Researcher: Which surface does the binder cover? The target is a superfamily II DNA helicase from Mycobacteriales, possibly just one domain, and the binder is an antibody Fv.

Target: MADGPVYVVDRVVTRPGRAKDFIDCYLSEYAPGARERGMSLRAILVSPPIWFTDQTNTVTITWTLPDARAWWEMTWKGRPDASVGQWWDGVAALICTRSRSVAAAPEDVDGLCDV

Starting design: VH: QITLKESGPTLVKPTQTLTLTCTFSGFSIRNFFIIVSWIRQPPGKALEWLASINSEDMKLNNPSLKSRLTVTKDTSKNQVVLTMTNMDPVDTATYYCARTHVETDDIFGIDIWGQGTLVTVSS VL: DIQMTQSPSSLSTSVGDRVTITCRASQDIYKFLAWYQQKPGKAPKLLIYAADTLQSGVASRFSGSGSGTDFTFTISSLQPEDVATYFCQQDYSFVATFGQGTKLEIK

In silico complex, binder last:
Amino acid sequence: MADGPVYVVDRVVTRPGRAKDFIDCYLSEYAPGARERGMSLRAILVSPPIWFTDQTNTVTITWTLPDARAWWEMTWKGRPDASVGQWWDGVAALICTRSRSVAAAPEDVDGLCDV
Amino acid sequence: QITLKESGPTLVKPTQTLTLTCTFSGFSIRNFFIIVSWIRQPPGKALEWLASINSEDMKLNNPSLKSRLTVTKDTSKNQVVLTMTNMDPVDTATYYCARTHVETDDIFGIDIWGQGTLVTVSS
Amino acid sequence: DIQMTQSPSSLSTSVGDRVTITCRASQDIYKFLAWYQQKPGKAPKLLIYAADTLQSGVASRFSGSGSGTDFTFTISSLQPEDVATYFCQQDYSFVATFGQGTKLEIK
Repeated sequence: MADGPVYVVDRVVTRPGRAKDFIDCYLSEYAPGARERGMSLRAILVSPPIWFTDQTNTVTITWTLPDARAWWEMTWKGRPDASVGQWWDGVAALICTRSRSVAAAPEDVDGLCDV
Repeated sequence: QITLKESGPTLVKPTQTLTLTCTFSGFSIRNFFIIVSWIRQPPGKALEWLASINSEDMKLNNPSLKSRLTVTKDTSKNQVVLTMTNMDPVDTATYYCARTHVETDDIFGIDIWGQGTLVTVSS
Repeated sequence: DIQMTQSPSSLSTSVGDRVTITCRASQDIYKFLAWYQQKPGKAPKLLIYAADTLQSGVASRFSGSGSGTDFTFTISSLQPEDVATYFCQQDYSFVATFGQGTKLEIK
């Protein structure tokens, strides 16, 4: 069984000049639902740390859940809500690419994934 | 190679309890991303999901059958067990155990199925 | 409960023909839909997940599309080994439901 927190990481490459617009939409429109599903916002990072007007930025958003069980509860709640995927489709004009990953601290990995 | 295999009785009388065991290899139910499920298919009819269990011992049962179903796991034996009470002839079906890999926003579908075991319920 | 309505229920066509099977969900399921092939006496085999993503090791003649409530499964050029029953399945909720199937035969 997993003992430590689980992280959900969104990595978003925004279209040139659109990083701030994306972050504003994400925080005002996406984040309330994410909190309802049990995620806590840990960090939002912009890379490079410059607001480009004519180049892309990468926005990395890290959420935390207290454990693997909380991640499963979030996954089951989030899945029965088509509005989550529809939200991502709705902001596609701000985005070049995006991905989501699940992560853990190195010391917690052995308790989460065993082959 | 990843495999799942169903075992248990092939003939059950009405009102009896059915117990089926899924034995799997090539993966562990300790894997954070894995769901093991039981699914049945009456002859000539659509598949019906029965129950699921994950690495955190969280369980989900088909609401229409909820009181009849129990799913448990034995991680050290790589087994998942389905118990279904009060069997009736309408429960005659091929019973499958199956695996889903869930990660991030995507479910990868039911990617690995057992061969299935036909359970006939008759007096 | 999410109902999956599949059409046609059966289809007979020739080797090399394009095959199209449709699936309709009773509510918006976004792209959370999978397609399976089942041959007689065998377990289903996953072909497509997330509406349009081809499972590893599956032939490229199989494809899927759709979002919301209407989904399409296509075999671009039917092969003799494709004779089977095909099912859609919503995985929008972990209470999965399946289409009744489409039996595909060669003329």

Modeller: It covers a mostly helical face, where Trp71, Trp72 and Trp76 lie between Arg69 and Arg79, and extends to Asp89, the strand residue Arg100 and the tail from Leu112 onward. Target residues have no prefix, while H: and L: mark the antibody's heavy and light chains, each numbered sequentially. Every structure and every gain, loss or tie here is computed, not measured.

Researcher: What does H:glutamate 56 to valine do?

Modeller: It improves predicted binding. This CDR-H2 position keeps its contact with Ala68 and its backbone hydrogen bond to Arg69, but valine rests against Trp72 where glutamate lies along Arg69. Neighbouring H:Ser55 also gains a hydrogen bond to Trp72. A small nonpolar group plausibly suits the indole ring better than a carboxylate does. This mutant becomes the current lead.

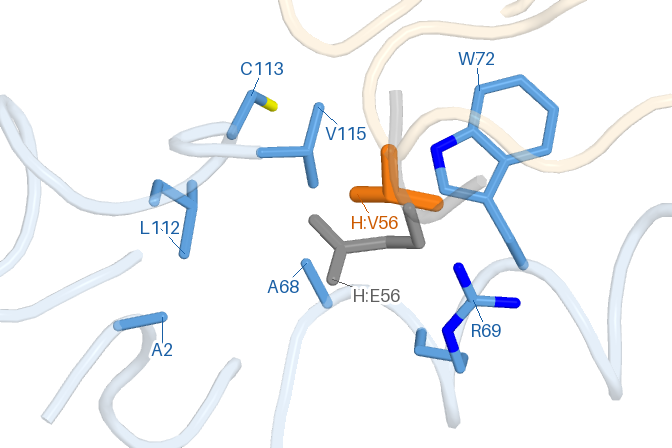
H:glutamate 56 to valine near Ala68, Arg69 and Trp72, with the old side chain gray, the new one orange and target residues blue. These views use one predicted model apiece and draw its polar contacts as dashes; some don't hold up in repeat predictions, and the text doesn't count them.

Researcher: And H:phenylalanine 33 to serine, H:isoleucine 34 to leucine and L:serine 93 to glutamate?

Modeller: That mutant underperforms in silico and is dropped. In CDR-H1, H:Ser33 touches Trp71 but gives up the ring's contact with Val102. H:Leu34 stays peripheral, and L:Glu93 settles against Pro80. Losing hydrophobic cover over Val102 is a possible cause, though it isn't isolated.

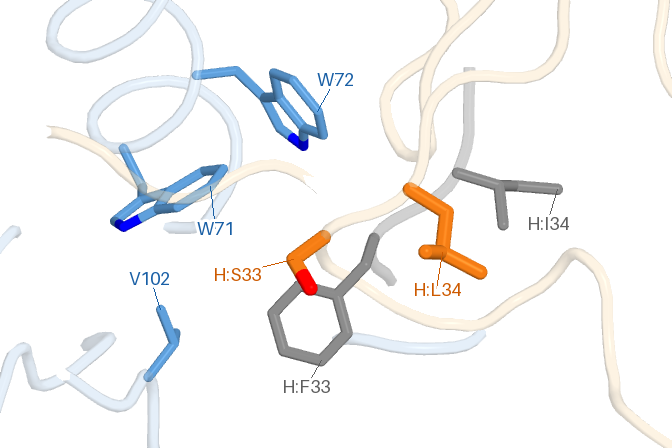
H:phenylalanine 33 to serine and H:isoleucine 34 to leucine, with Trp71, Trp72 and Val102.

Researcher: What about H:phenylalanine 32 to methionine, H:phenylalanine 108 to tryptophan and L:phenylalanine 94 to asparagine?

Modeller: The result is a better predicted binder, and all three mutations join the current lead. Flexible H:Met32 sits among Ala68, Trp71, Leu112 and Cys113 as phenylalanine does, adding Val6 and a backbone hydrogen bond with Leu112. In CDR-H3, H:Trp108 reaches Trp72, Thr75 and Arg79, where the smaller ring has no lasting contact. L:Asn94 stays against Trp76 and hydrogen-bonds to its backbone. Any of these could contribute.

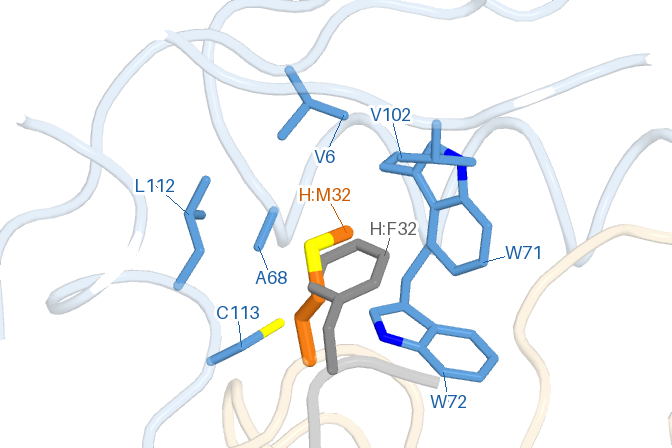
H:phenylalanine 32 to methionine among Val6, Ala68, Trp71 and Leu112.

Researcher: How do L:aspartate 28 to serine, L:phenylalanine 32 to leucine and L:serine 93 to aspartate fare?

Modeller: Predicted binding is reduced, so the current lead stands. In CDR-L1, L:Ser28 loses aspartate's hydrogen bond to Gln86, and L:Tyr30 slips off Ala82 and Gln86. L:Leu32 still meets Arg79, while L:Asp93, like serine, only grazes Pro80. A looser hold around Gln86 may be responsible.

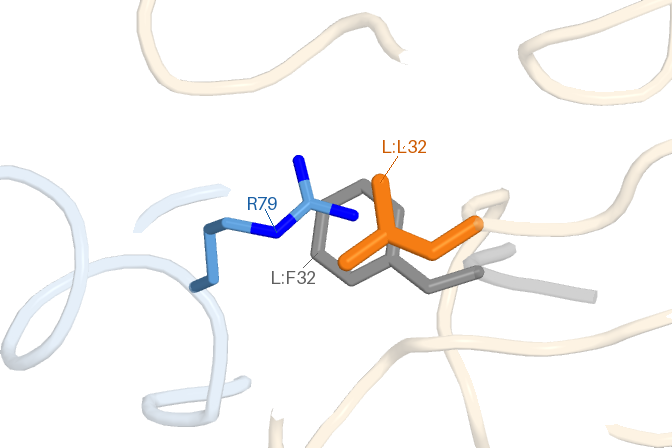
L:phenylalanine 32 to leucine beside Arg79.

Researcher: Within CDR-H3, what of H:valine 102 to threonine, H:threonine 104 to serine and H:aspartate 106 to threonine?

Modeller: Predicted binding is essentially unchanged, and none is kept. H:Thr102, shaped much like valine, preserves the Trp72 contact. The other mutations give up only glancing contacts with Arg100 and Arg79.

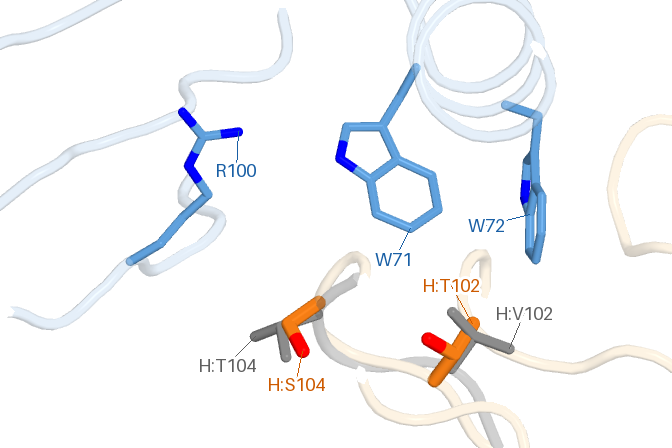
H:valine 102 to threonine and H:threonine 104 to serine, with Trp71, Trp72 and Arg100.

Researcher: And H:methionine 58 to phenylalanine, H:aspartate 106 to leucine and L:lysine 31 to arginine?

Modeller: They make a poorer predicted binder. H:Met58 spans Arg69, Trp72, Glu73 and Trp76, whereas the rigid ring misses Trp76. Light-chain contacts with Asp81 and Ala82 also thin out. A new salt bridge from L:Arg31 to Asp89 and a backbone hydrogen bond from H:Leu106 to Arg79 apparently fail to compensate.

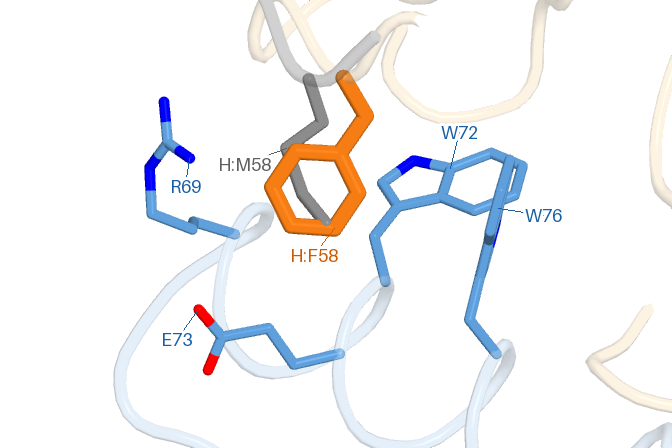
H:methionine 58 to phenylalanine, with Arg69, Trp72, Glu73 and Trp76.

Researcher: What happens with H:isoleucine 29 to leucine, L:phenylalanine 32 to tyrosine and L:tyrosine 92 to phenylalanine?

Modeller: This mutant outperforms the current lead in silico and replaces it. The local contacts don't explain why. H:Leu29 remains off the target, L:Tyr32 keeps a ring against Arg79, and L:Phe92 still covers Arg79 through Ala82 but loses tyrosine's hydrogen bonds to the target backbone. The benefit may be indirect: H:Arg30 gains a backbone hydrogen bond with Asp114, H:Asn31 reaches Val115, and H:Trp108 adds Trp76.

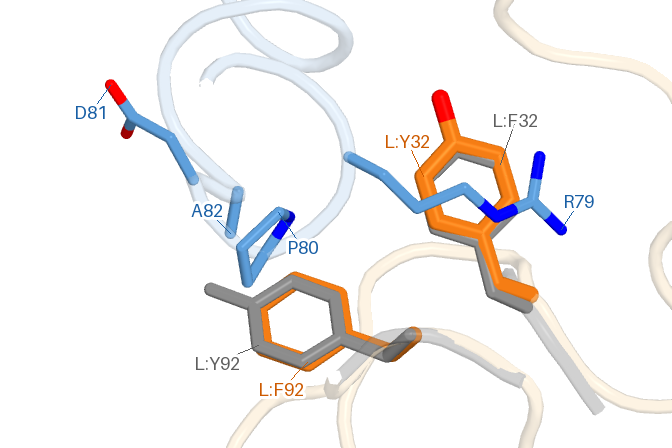
L:tyrosine 92 to phenylalanine and L:phenylalanine 32 to tyrosine, along Arg79 through Ala82.

Researcher: What about H:serine 55 to tyrosine, H:lysine 59 to glutamate and L:lysine 31 to glycine?

Modeller: Together they reduce predicted binding. H:Tyr55 reaches Ala68 and hydrogen-bonds to the Gly111 backbone, where serine only brushes Trp72. H:Glu59 stays marginal, and L:Gly31 loses a faint contact with Asp89. Elsewhere some contacts form, but H:Met58 leaves Arg69, H:Val102 leaves Trp72 and H:Asn31 leaves Val115. Accommodating the bulky ring may disturb the wider fit.

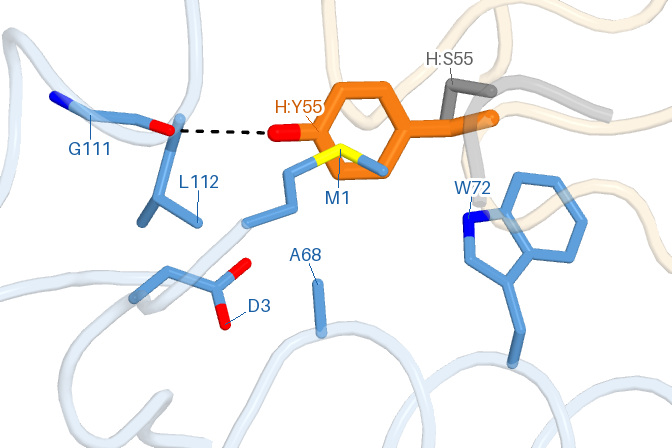
H:serine 55 to tyrosine near Ala68, Trp72 and Gly111.

Researcher: And H:aspartate 106 to glutamate, H:tryptophan 108 to glutamate and L:serine 93 to methionine?

Modeller: The mutant roughly ties in silico and isn't adopted. H:Glu108 loses all of tryptophan's contacts with Trp72, Thr75, Trp76 and Arg79, H:Glu106 still skims Arg79, and L:Met93 moves against Pro80. Either the tryptophan contributes less than its contacts suggest, or the other mutations offset its loss.

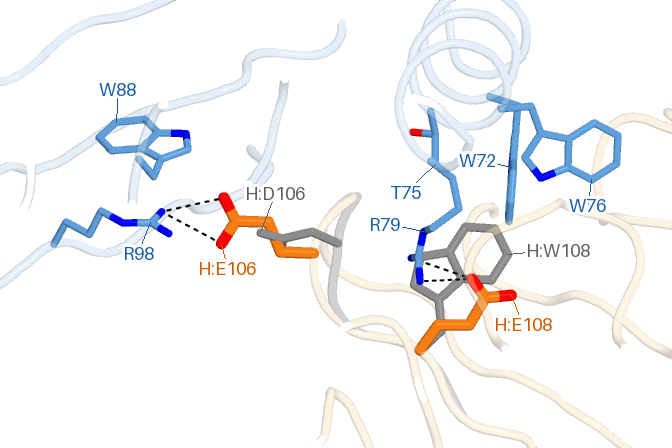
H:tryptophan 108 to glutamate and H:aspartate 106 to glutamate, with Trp72, Thr75, Trp76 and Arg79.

Researcher: How about H:asparagine 54 to isoleucine, L:tyrosine 30 to asparagine and L:asparagine 94 to histidine?

Modeller: That combination underperforms in silico. L:Tyr30 lies across Ala82, Gly85, Gln86 and Asp89, hydrogen-bonding to Asp89 and the Gly85 backbone, while the shorter asparagine hardly reaches Gly85. H:Ile54 retains Trp72, and L:His94 leans more closely on Trp76. The missing tyrosine is a likely cause, although contacts with Asp114 and Val115 also disappear.

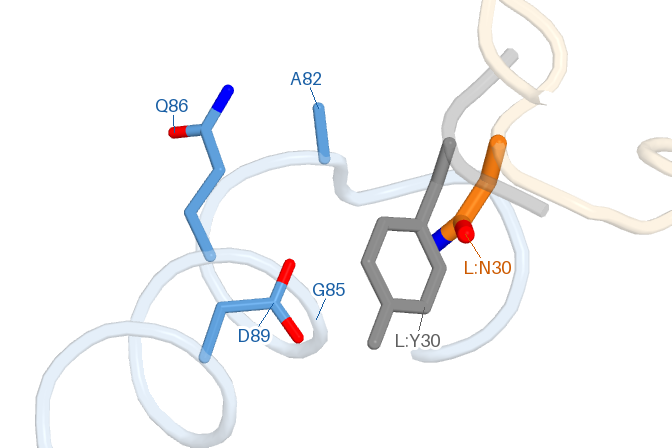
L:tyrosine 30 to asparagine, with Ala82, Gly85, Gln86 and Asp89.

Researcher: What comes of H:isoleucine 35 to phenylalanine, H:aspartate 105 to asparagine and L:aspartate 28 to lysine?

Modeller: Predicted binding is sharply reduced. Neutral H:Asn105 loses aspartate's salt bridge to Arg100 and its contact with Thr75. L:Lys28 loses the hydrogen bond to Gln86, and nearby L:Tyr30 loosens. H:Phe35 still meets Trp72, but H:Val102 no longer does. The lost acidic partners probably matter, though crowding by the new ring could contribute.

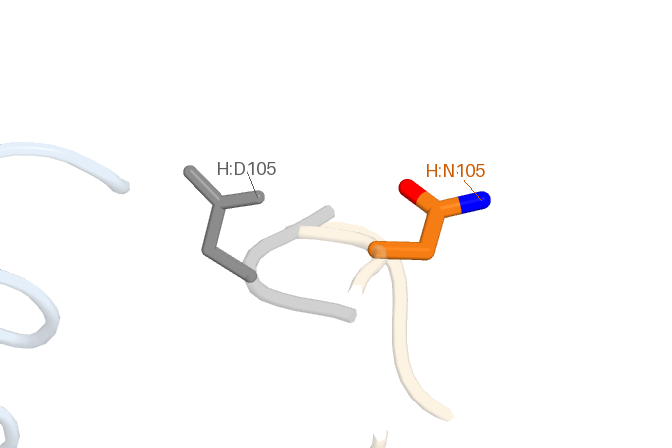
H:aspartate 105 to asparagine, with the old binder laid onto the new pose.

Researcher: And H:isoleucine 35 to methionine alone?

Modeller: It leaves predicted binding about the same, so isoleucine stays. Both side chains rest against Trp72, suggesting that either nonpolar chain can serve there.

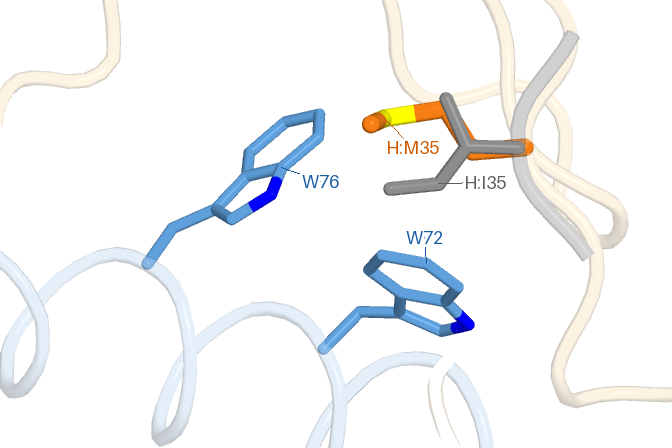
H:isoleucine 35 to methionine beside Trp72 and Trp76.

Researcher: What does H:serine 28 to threonine do?

Modeller: It makes no appreciable difference in silico and isn't kept. Serine grazes Asp114, and threonine grazes Val115 too. At this rim of the interface, an extra methyl group probably buries little.

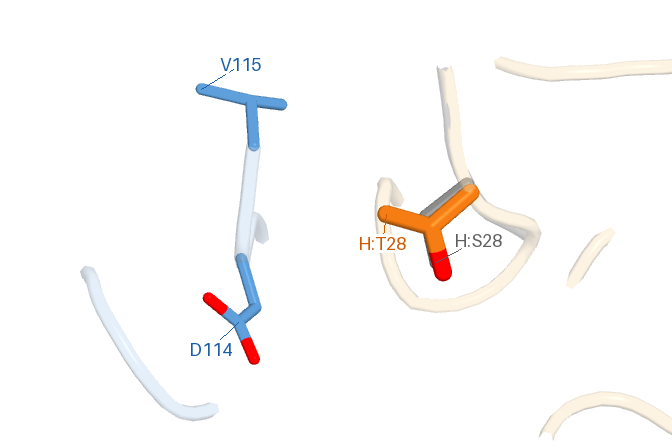
H:serine 28 to threonine near Asp114 and Val115.

Researcher: How do H:phenylalanine 33 to glutamine, H:valine 56 to tyrosine and L:serine 93 to tyrosine fare?

Modeller: This is a poorer predicted binder. H:Phe33 nestles against Trp71, Val102 and Cys113 in the current lead, whereas glutamine makes only faint contacts, and its neighbours lose interactions with Asp114 and Val115. H:Tyr56 keeps the backbone bond to Arg69 but no longer lies against that residue, and L:Tyr93 stays peripheral. Both mutants with a polar replacement for H:Phe33 underperform, which suggests that its hydrophobic ring matters.

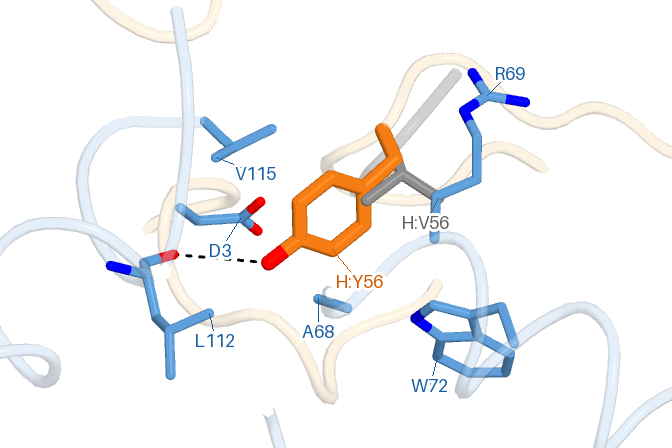
H:valine 56 to tyrosine near Ala68, Arg69 and Trp72.

Researcher: And H:serine 28 to histidine, H:methionine 58 to lysine and L:tyrosine 30 to histidine?

Modeller: Predicted binding is reduced. H:His28 closes on Asp114, but H:Lys58 retains only Trp76 of methionine's partners, perhaps because its charge is unwelcome beside Arg69. L:His30 still touches Gly85 and hydrogen-bonds to Asp89, yet loses Ala82, Gln86 and the bond to the Gly85 backbone. Either shrunken footprint could explain the result.

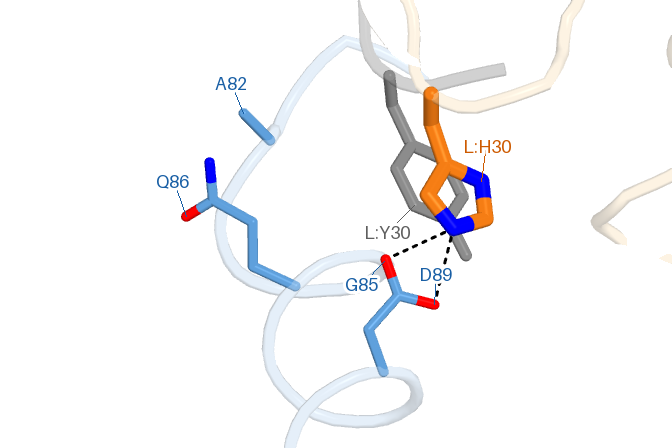
L:tyrosine 30 to histidine, with Ala82, Gly85, Gln86 and Asp89.

Researcher: What about H:leucine 60 to tyrosine, H:isoleucine 107 to leucine and L:phenylalanine 92 to methionine?

Modeller: The mutant is about level in silico, so the current lead stays. H:Tyr60 covers Trp76 as leucine does, and H:Leu107 loses only a slight touch on Arg79. L:Met92 keeps Pro80 through Ala82 but leaves Arg79. H:Met58 also loses Arg69 and Trp76, which cautions against blaming earlier results on those contacts alone.

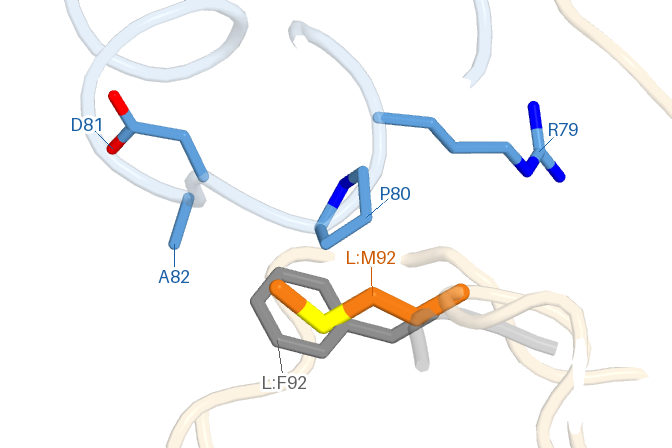
L:phenylalanine 92 to methionine along Arg79 through Ala82.

Researcher: Which design is best overall?

Modeller: The current lead, a far better predicted binder than the start, with a confidently modelled interface. Its new residues are H:Leu29, H:Met32, H:Val56, H:Trp108, L:Tyr32, L:Phe92 and L:Asn94.

Final design: VH: QITLKESGPTLVKPTQTLTLTCTFSGFSLRNMFIIVSWIRQPPGKALEWLASINSVDMKLNNPSLKSRLTVTKDTSKNQVVLTMTNMDPVDTATYYCARTHVETDDIWGIDIWGQGTLVTVSS VL: DIQMTQSPSSLSTSVGDRVTITCRASQDIYKYLAWYQQKPGKAPKLLIYAADTLQSGVASRFSGSGSGTDFTFTISSLQPEDVATYFCQQDFSNVATFGQGTKLEIK

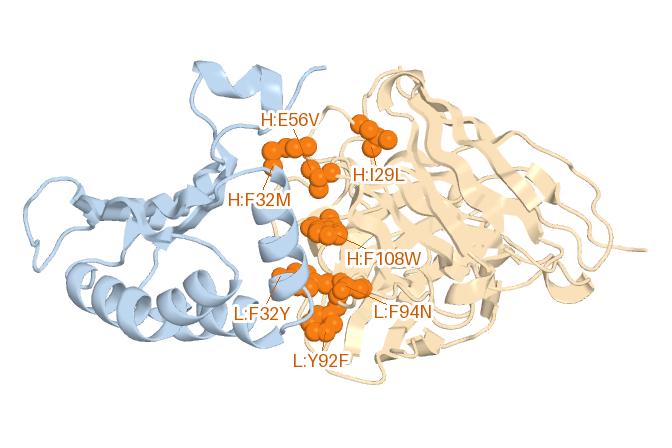
The whole final complex, with the target pale blue, the binder pale orange and side chains that differ from the start as orange spheres.

Researcher: So what does this target want from a binder?

Modeller: The predictions favor nonpolar cover over the tryptophan-rich helix and the adjoining tail: H:Met32 among Val6, Trp71 and Leu112, aromatic H:Phe33 by Val102, compact H:Val56 by Ala68 and Trp72, and flexible, uncharged H:Met58 along the helix. Of the improvements, only the valine's is isolated by a single mutation.

Around that core, they favor acidic H:Asp105 facing Arg100, a hydrogen-bond acceptor such as L:Asp28 facing Gln86, and the ring and hydroxyl of L:Tyr30 across Gly85 and Asp89. L:Tyr32 and L:Asp91 hold Arg79, the latter through a salt bridge that no mutant tests, while L:Phe92 covers the following loop without needing a hydroxyl.

There appears to be latitude at H:Ser28, H:Leu60 and even H:Trp108, and methionine can replace H:Ile35. With the caution that these mutations come in groups, the predictions argue against polar replacements for H:Phe33, a ring or positive charge in place of H:Met58, smaller substitutes for L:Tyr30, and removing the acids that face Arg100 and Gln86.